# Antibody replacements at a loop-rich site on acetyl-CoA carboxylase

A tryptophan in a loop is the most distinctive residue of this site on Apilactobacillus acetyl-CoA carboxylase, and the binder facing it is an antibody Fv. All structures and outcomes here are computed rather than measured, so real binding may differ.

Target sequence: MTNEQTAQLILERALPLFKRELNVQYRFKVVLDHFDEQFNFYMIRYKPGHITRVTPLHHVRSSWIADLEEILDRINQQLKLTVVFAGFEGIKWNSKNTYIQRPKRDAS

Starting Fv: VH: QVQLVQSGAEVKKPGASVKVSCKAFGYTFTDYYIHWVRQAPGQGLEWVGWIYPTQGITRYAQKFQGRVTMTRDTSISTAYMELSRLRSDDTAVYYCARGLLSGLKTPIAYWGQGTMVTVSS VL: DIQMTQSPSSVSASVGDRVTIACQASQSISDYLNWYQQRPGKAPQLLIYKASTLQSGVPSRFSGSGSGTDFTLTINSLQPEDFATYYCQQYDRSPLTFGGGTKLEIK

Co-folded model of the target and the binder:
């Protein structure tokens, strides 16, 4: 699948889950799976007083950061959500020299 | 400028172990995977494995599983590869190398000078 | 594991010649293929990544092509400094694997 097709598949699975509700927040979560060498995409639904809901969307076999950048840019053009990153500690975007995930030792 | 500086040549007997060091300069050591690749005299290149220094996560080629251990010391920006139960066909130059970019799937681009390990009976 | 088969194992050519080196993967690796040049006594140097992208500082006489399982490295107008061994290498998945190498000898 191309990066465009991947982004469309993720959107196709995310949009039915996204509902406007009082006190509900939606976020994407992207996990770098070092063992399977892939990006795992999830939708996260937060509602105060309720269990956080995590829905798997897609596993992108690529672990190339430039592919992730393109997929996220295409998703963001249609659905703008905050993205939470896990497993990316110490990893930077290829397009810019900033960390994908906030470094714990560099917080100052 | 990125530079990887390896420890000196080693001569070992069969059954011994060897530990090669790889000190990183010119970049943030914990931001990049370190690969180890070996080359027997007159032969091709063979991937041994990688270590991700931030978490110490490793992956080894199956051929070396159980004999190789990759570690790092983040305080001195140094990666290590230890190979145990050496045999004569482990004689090779051992390289450490870093990817071109951050992340796992990126071309290996920056190589150490290599460390010759000779195993002779 | 993905096996990389490289051909020919050696080639002799003259300065100015066009040389083509083939590399075949046992399974599709998409375009996750590197080409390396290694001079005697030196570490490998990255020439091409992602099958066809020239690394910074590599002369334009080098080019790569292919995707899936079949890949080629082409050197147009061979120069004396191109005497070396060339390796293909897949980085689609671990374990990372190299071709057997092609030794280029200048006549």
């Amino acid at each position: 699948m191309t990066n465009e097709q991947t982004a469309q598949l993720i959107l196709e699975r995310a949009l039915p889950l996204f509902k406007r509700e009082l006190n509900v927040q939606y976020r994407f979560k992207v996990v770098l799976d070092h063992f399977d060498e892939q990006f795992n995409f999830y939708m996260i639904r937060y509602k105060p007083g309720h269990i956080t809901r995590v829905t798997p969307l897609h596993h992108v076999r690529s672990s190339w950061i430039a592919d992730l950048e393109e997929i996220l840019d295409r998703i963001n053009q249609q659905l703008k959500l905050t993205v939470v990153f896990a497993g990316f500690e110490g990893i930077k975007w290829n397009s810019k020299n900033t960390y994908i995930q906030r470094p714990k030792r560099d917080a100052s | 400028q990125v530079q990887l500086v390896q420890s000196g040549a080693e001569v070992k007997k069969p059954g011994a172990s060897v530990k090669v060091s790889c000190k990183a300069f010119g970049y943030t050591f914990t931001d990049y995977y370190i690969h180890w690749v070996r080359q027997a005299p007159g032969q091709g290149l063979e991937w041994v494995g990688w270590i991700y220094p931030t978490q110490g996560i490793t992956r080894y080629a199956q051929k070396f599983q159980g004999r190789v251990t990759m570690t790092r010391d983040t305080s001195i920006s140094t990666a290590y590869m230890e190979l145990s139960r050496l045999r004569s066909d482990d004689t090779a130059v051992y390289y450490c190398a870093r990817g071109l970019l951050s992340g796992l799937k990126t071309p290996i681009a920056y190589w150490g000078q290599g460390t010759m390990v000779t195993v002779s009976s | 594991d993905i096996q990389m088969t490289q051909s020919p194992s050696s080639v002799s050519a003259s300065v100015g010649d066009r040389v083509t080196i083939a590399c075949q993967a046992s399974q599709s690796i998409s375009d996750y293929l590197n080409w390396y040049q290694q001079r005697p006594g030196k570490a490998p140097q990255l020439l091409i990544y992602k099958a066809s992208t020239l690394q910074s500082g590599v002369p334009s006489r080098f080019s790569g092509s292919g995707s899936g399982t079949d890949f080629t490295l082409t050197i147009n107008s061979l120069q004396p400094e191109d005497f070396a061994t060339y390796y293909c290498q897949q980085y689609d998945r671990s374990p990372l694997t190299f071709g057997g190498g092609t030794k280029l000898e200048i006549k």

Binder residues are marked HC (heavy chain) or LC (light chain), and unmarked residues belong to the target. Numbering is sequential along each chain. Each round is compared with the reference, the best design so far.

## Round 1: HC Thr106→Ser

HC Thr106→Ser, in CDR-H3, is predicted to bind more weakly than the starting design. Threonine only grazes Trp64, and the serine variant cannot be placed reliably, so the cost of removing a methyl group is unexplained.

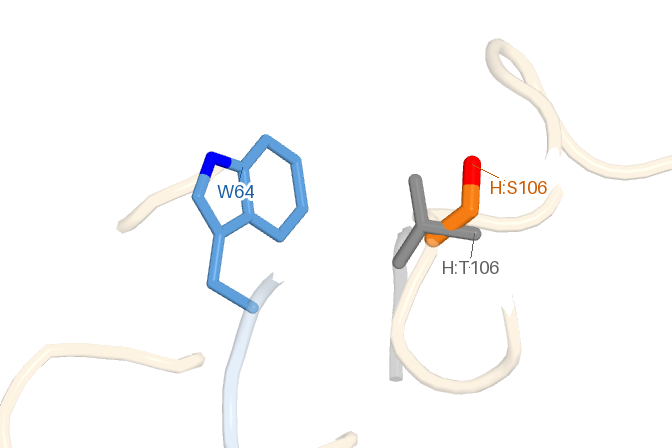
HC Thr106→Ser beside Trp64, with the old side chain gray, the new one orange and the target blue. The close-ups each come from a single predicted structure, whose polar contacts are dashed; the text counts only contacts that most of the models share.

## Round 2: HC Leu104→Pro

HC Leu104→Pro outperforms the starting design in silico and becomes the reference. Leucine rests against Glu37 and Ser63, whereas proline meets Leu32 and Ser63. Its compact ring may suit the nonpolar Leu32 and stiffen CDR-H3. Elsewhere, HC Thr106 settles against Trp64 and HC Gln55 hydrogen-bonds to Glu89, while HC Asp31 loses its salt bridge to Lys92.

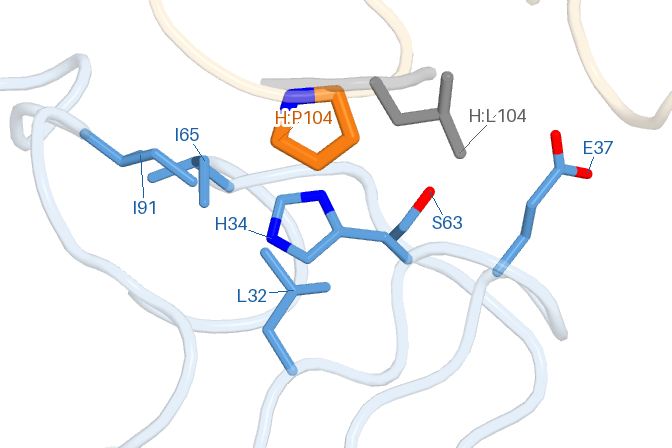
HC Leu104→Pro with target Leu32, Glu37 and Ser63.

## Round 3: HC Ser102→Val

With HC Ser102→Val, the Fv is expected to be a much weaker binder. This CDR-H3 serine hydrogen-bonds to the Lys92 backbone. Valine lacks a hydroxyl and adds branched bulk, either of which could matter, but the variant's pose is too uncertain to tell.

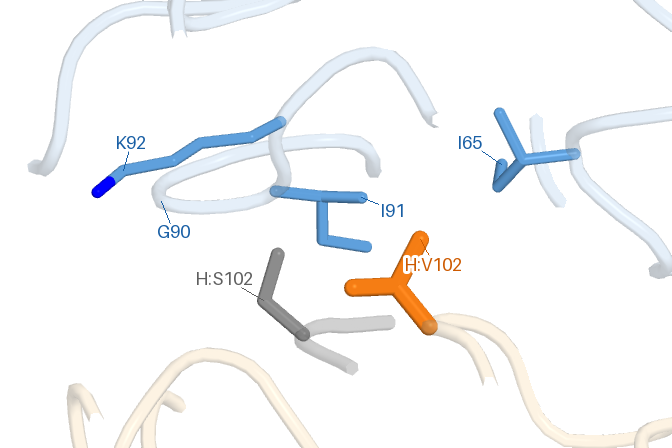
HC Ser102→Val near target Gly90, Ile91 and Lys92.

## Round 4: LC Arg93→Leu

LC Arg93→Leu leaves predicted binding about the same and is not kept. Both side chains merely brush Glu37 from CDR-L3, suggesting a peripheral position. Polar contacts gained and lost elsewhere may offset one another.

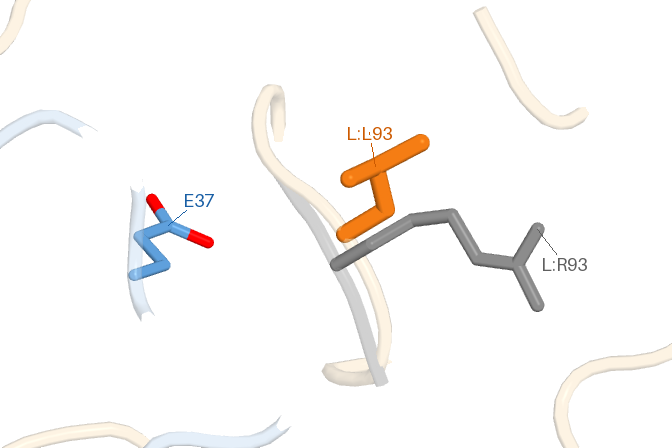
LC Arg93→Leu beside target Glu37.

## Round 5: HC Thr54→Arg

HC Thr54→Arg is predicted to bind more tightly and is carried forward. Threonine hardly reaches Glu89 from CDR-H2, while the longer arginine lies against it and hydrogen-bonds to its backbone. Reach and hydrogen bonding probably explain the gain, since no salt bridge appears. HC Trp50 also gains packing with Glu37, and HC Ser102 with Ile91.

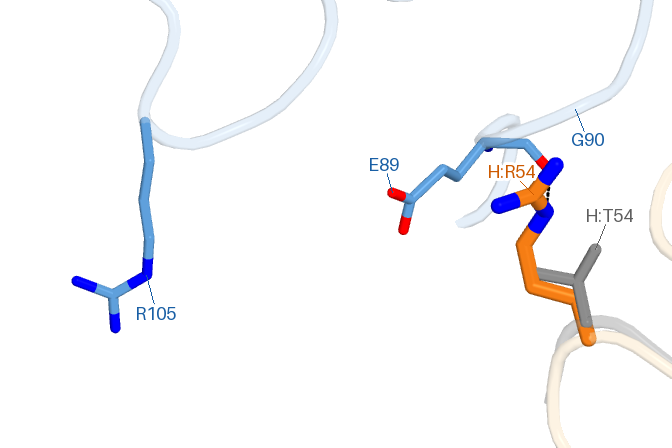
HC Thr54→Arg with target Glu89, Gly90 and Arg105.

## Round 6: HC Arg59→Tyr

The CDR-H2 replacement HC Arg59→Tyr is computed to be unfavorable. Arginine forms a salt bridge with Glu37 and a hydrogen bond to the Phe35 backbone. Tyrosine only leans on Phe35, and HC Trp50 loses its hold on Glu37 too. Aromatic packing seems a poor exchange for these polar contacts.

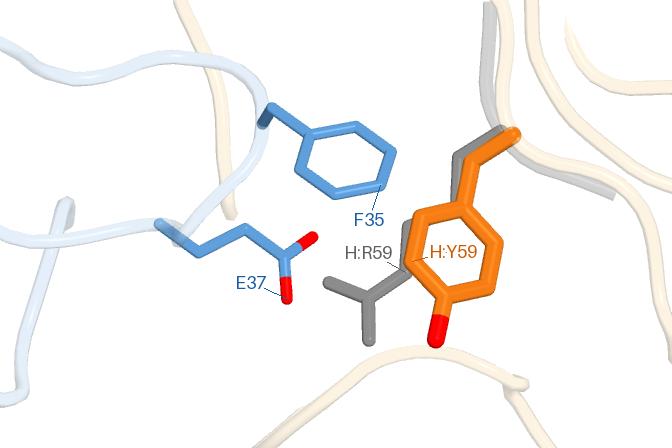
HC Arg59→Tyr beside target Phe35 and Glu37.

## Round 7: HC Asp31→Met

HC Asp31→Met underperforms by a wide margin in silico. The CDR-H1 aspartate contacts Gly90 and Tyr99, hydrogen-bonding to the latter, while methionine retains only Gly90. HC Tyr52 also loses its contacts with Glu89 and Ile91, so removing the polar anchor may unsettle the neighboring loop.

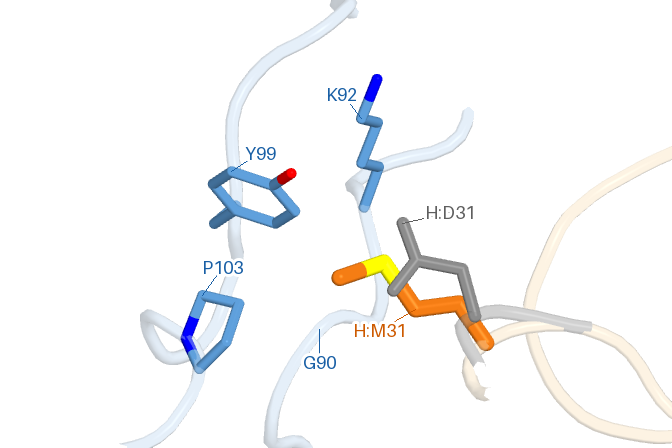
HC Asp31→Met with target Gly90, Lys92 and Tyr99.

## Round 8: HC Leu101→Ser/Gly103→Tyr

Together, HC Leu101→Ser/Gly103→Tyr in CDR-H3 are predicted to weaken binding greatly. Serine gives up leucine's packing against Trp64 and Asn94. Tyrosine reaches Trp64 and Ile65, where glycine only skimmed Ile91, but the salt bridge from HC Arg59 to Glu37 disappears. Either replacement could be responsible.

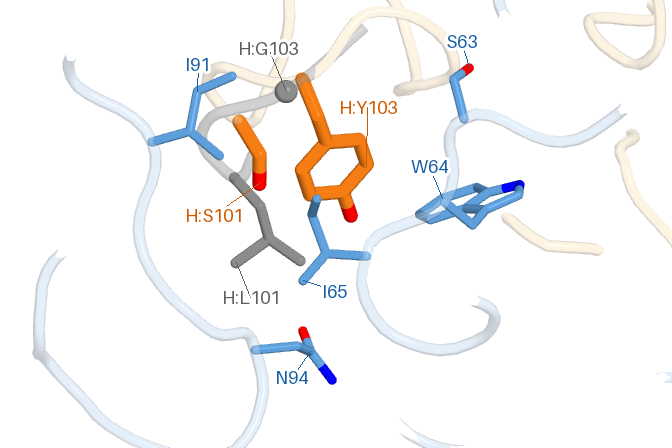
HC Leu101→Ser/Gly103→Tyr with target Trp64, Ile65, Ile91 and Asn94.

## Round 9: HC Tyr33→Gln/Ser102→Trp

HC Tyr33→Gln/Ser102→Trp is computed to be highly unfavorable. It removes both the CDR-H1 tyrosine that holds His34 and the serine that engages Ile91 and the Lys92 backbone. Tryptophan may be too bulky here, but no dependable pose emerges and the two effects cannot be separated.

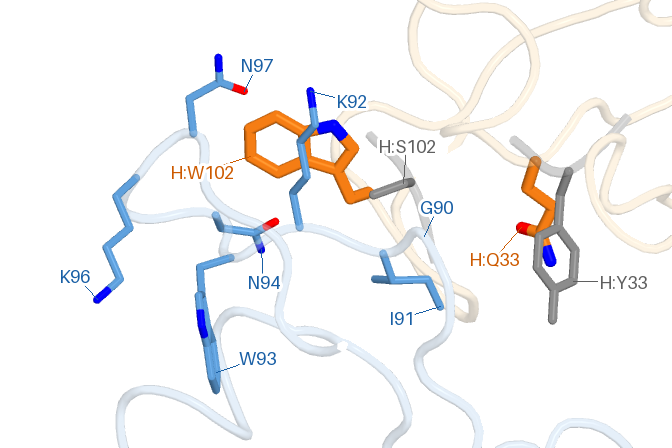
HC Tyr33→Gln/Ser102→Trp near target Ile91, Lys92 and Asn94.

## Round 10: HC Tyr33→His

HC Tyr33→His is expected to give a weaker binder. Tyrosine both packs against His34 and hydrogen-bonds to it, whereas histidine makes only glancing contact with Ile91. The shorter side chain apparently cannot span the gap, and HC Trp50 loses Glu37 as well.

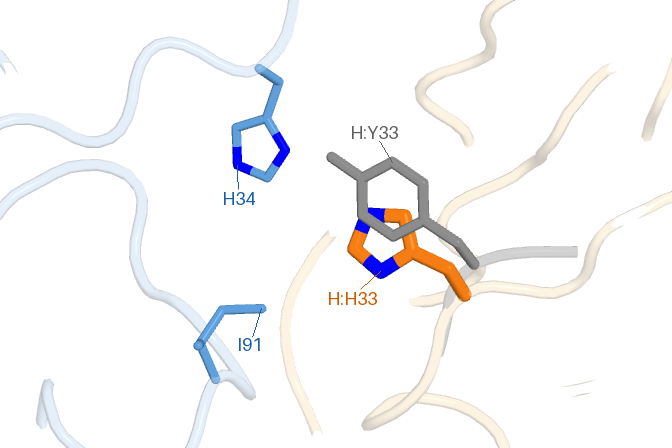
HC Tyr33→His with target His34 and Ile91.

## Round 11: HC Trp50→Val/Thr106→Tyr

HC Trp50→Val/Thr106→Tyr falls far below the reference in silico. The CDR-H2 tryptophan lies against Glu37 and hydrogen-bonds to it, while valine finds no lasting partner. Tyrosine goes beyond threonine's light touch on Trp64, packing against Trp64 and Ile65 and bonding to the Ile65 backbone. Losing tryptophan may outweigh these gains, though neither replacement is tested alone.

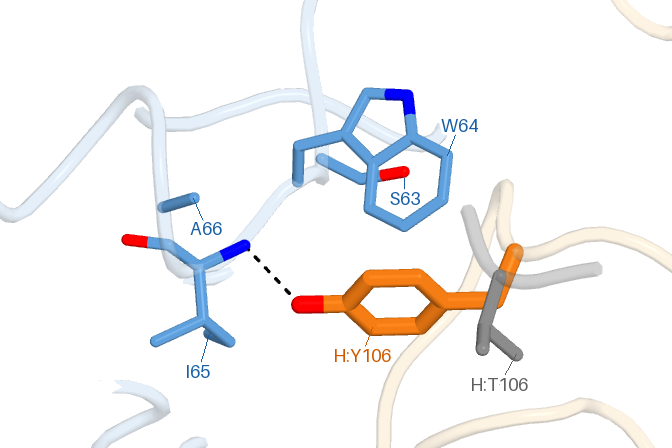
HC Thr106→Tyr beside target Trp64 and Ile65.

## Round 12: LC Tyr91→Phe

LC Tyr91→Phe is computed to be favorable and joins the reference. Either ring sits against Trp64 from CDR-L3, so the direct contacts do not explain the gain. Dropping the hydroxyl may avoid burying a polar group. Elsewhere, HC Arg59 adds packing against Glu37.

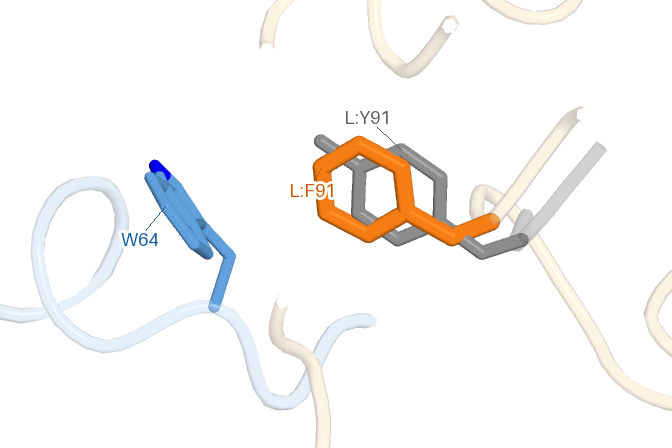
LC Tyr91→Phe beside target Trp64.

## Round 13: LC Tyr32→Gly

For LC Tyr32→Gly, the prediction is weaker binding. The CDR-L1 tyrosine offers a ring to Trp64 and a hydrogen bond to Asp67, a sensible match for a patch that is both aromatic and acidic. Glycine supplies neither.

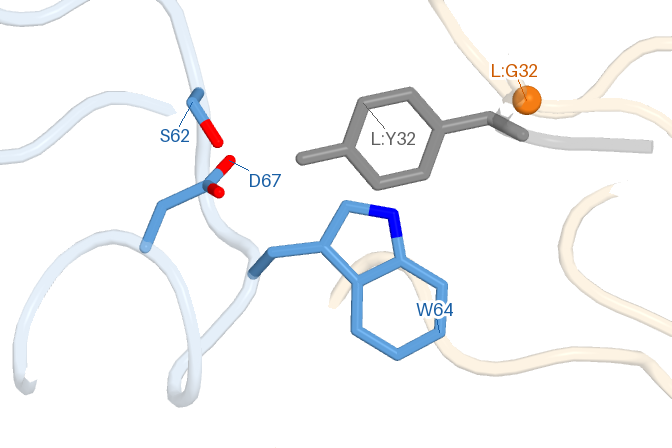
LC Tyr32→Gly with target Ser62, Trp64 and Asp67.

## Round 14: HC Leu101→Gly

HC Leu101→Gly is predicted to bind far more weakly. Leucine covers part of Trp64, whereas glycine makes no stable contact, and LC Lys50 loses Trp64 too. Lost nonpolar surface and a looser CDR-H3 are plausible causes.

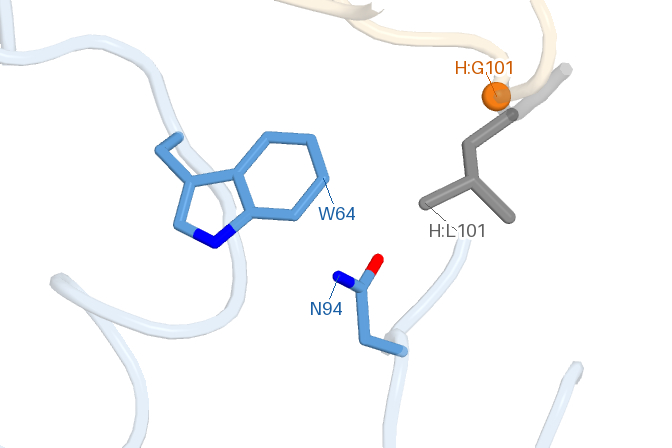
HC Leu101→Gly near target Trp64 and Asn94.

## Round 15: HC Gln55→Arg/Leu101→Phe

HC Gln55→Arg/Leu101→Phe is expected to be a stronger binder, and both replacements are kept. In CDR-H2, arginine stays as marginal to His34 as glutamine. Phenylalanine preserves leucine's contact with Trp64 and extends to Asn94. The contacts point toward the larger ring, but its contribution is not isolated.

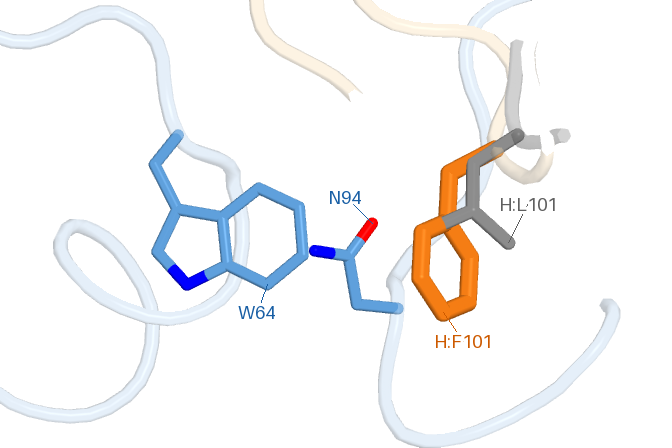
HC Leu101→Phe with target Trp64 and Asn94.

## Round 16: HC Phe101→Arg

HC Phe101→Arg underperforms the reference in silico, so phenylalanine stays. Arginine keeps the contact with Asn94 but loses Trp64. As with serine and glycine here, the result fits a preference for a large hydrophobic side chain against the indole.

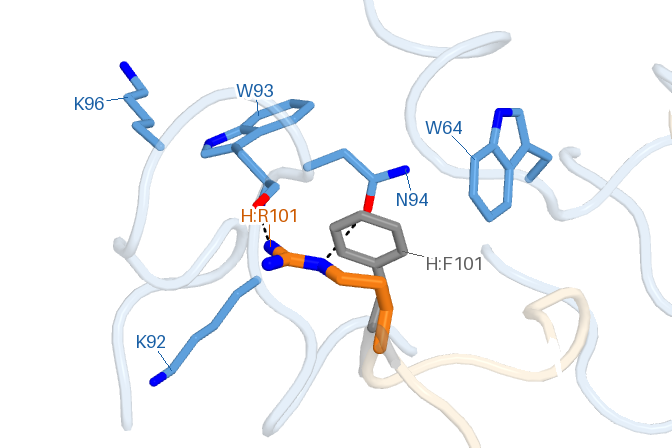
HC Phe101→Arg with target Trp64, Lys92 and Asn94.

## The resulting design

The best design is that of round 15, combining HC Thr54→Arg/Gln55→Arg/Leu101→Phe/Leu104→Pro with LC Tyr91→Phe. It is predicted to bind far more tightly than the start, with a confidently modelled interface.

Final Fv: VH: QVQLVQSGAEVKKPGASVKVSCKAFGYTFTDYYIHWVRQAPGQGLEWVGWIYPRRGITRYAQKFQGRVTMTRDTSISTAYMELSRLRSDDTAVYYCARGLFSGPKTPIAYWGQGTMVTVSS VL: DIQMTQSPSSVSASVGDRVTIACQASQSISDYLNWYQQRPGKAPQLLIYKASTLQSGVPSRFSGSGSGTDFTLTINSLQPEDFATYYCQQFDRSPLTFGGGTKLEIK

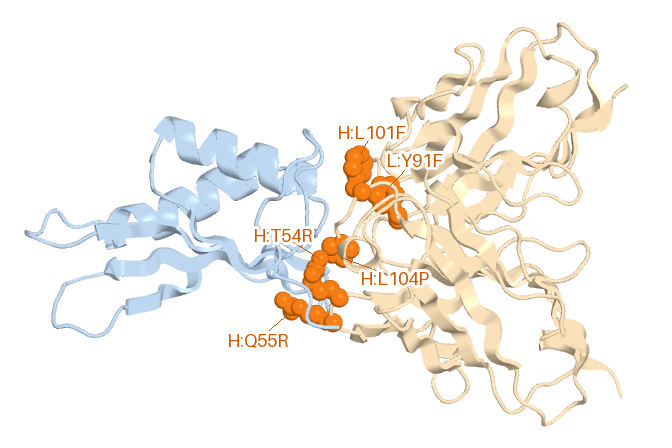
The final complex, with the target pale blue, the binder pale orange and side chains that differ from the start as orange spheres.

## What this target wants from a binder

The predictions favor hydrophobic and aromatic cover for Trp64, supplied by HC Phe101, LC Phe91 and LC Tyr32, which also bonds to Asp67. Nearby in CDR-H3, they prefer proline at HC 104, against Leu32 and Ser63, and a small hydrogen-bonding serine at HC 102, facing the Lys92 backbone.

Elsewhere they favor polar side chains with suitable reach: HC Asp31 for Tyr99, HC Tyr33 for His34, HC Arg54 for the Glu89 backbone, and HC Arg59 for Glu37 and the Phe35 backbone. HC Trp50 is probably worth retaining, although the evidence comes from a paired replacement.

The modelled results argue against stripping side chains from around Trp64, putting a charged or very small residue at HC 101, enlarging HC Ser102, or trading the polar anchors at HC 31 and HC 59 for packing alone.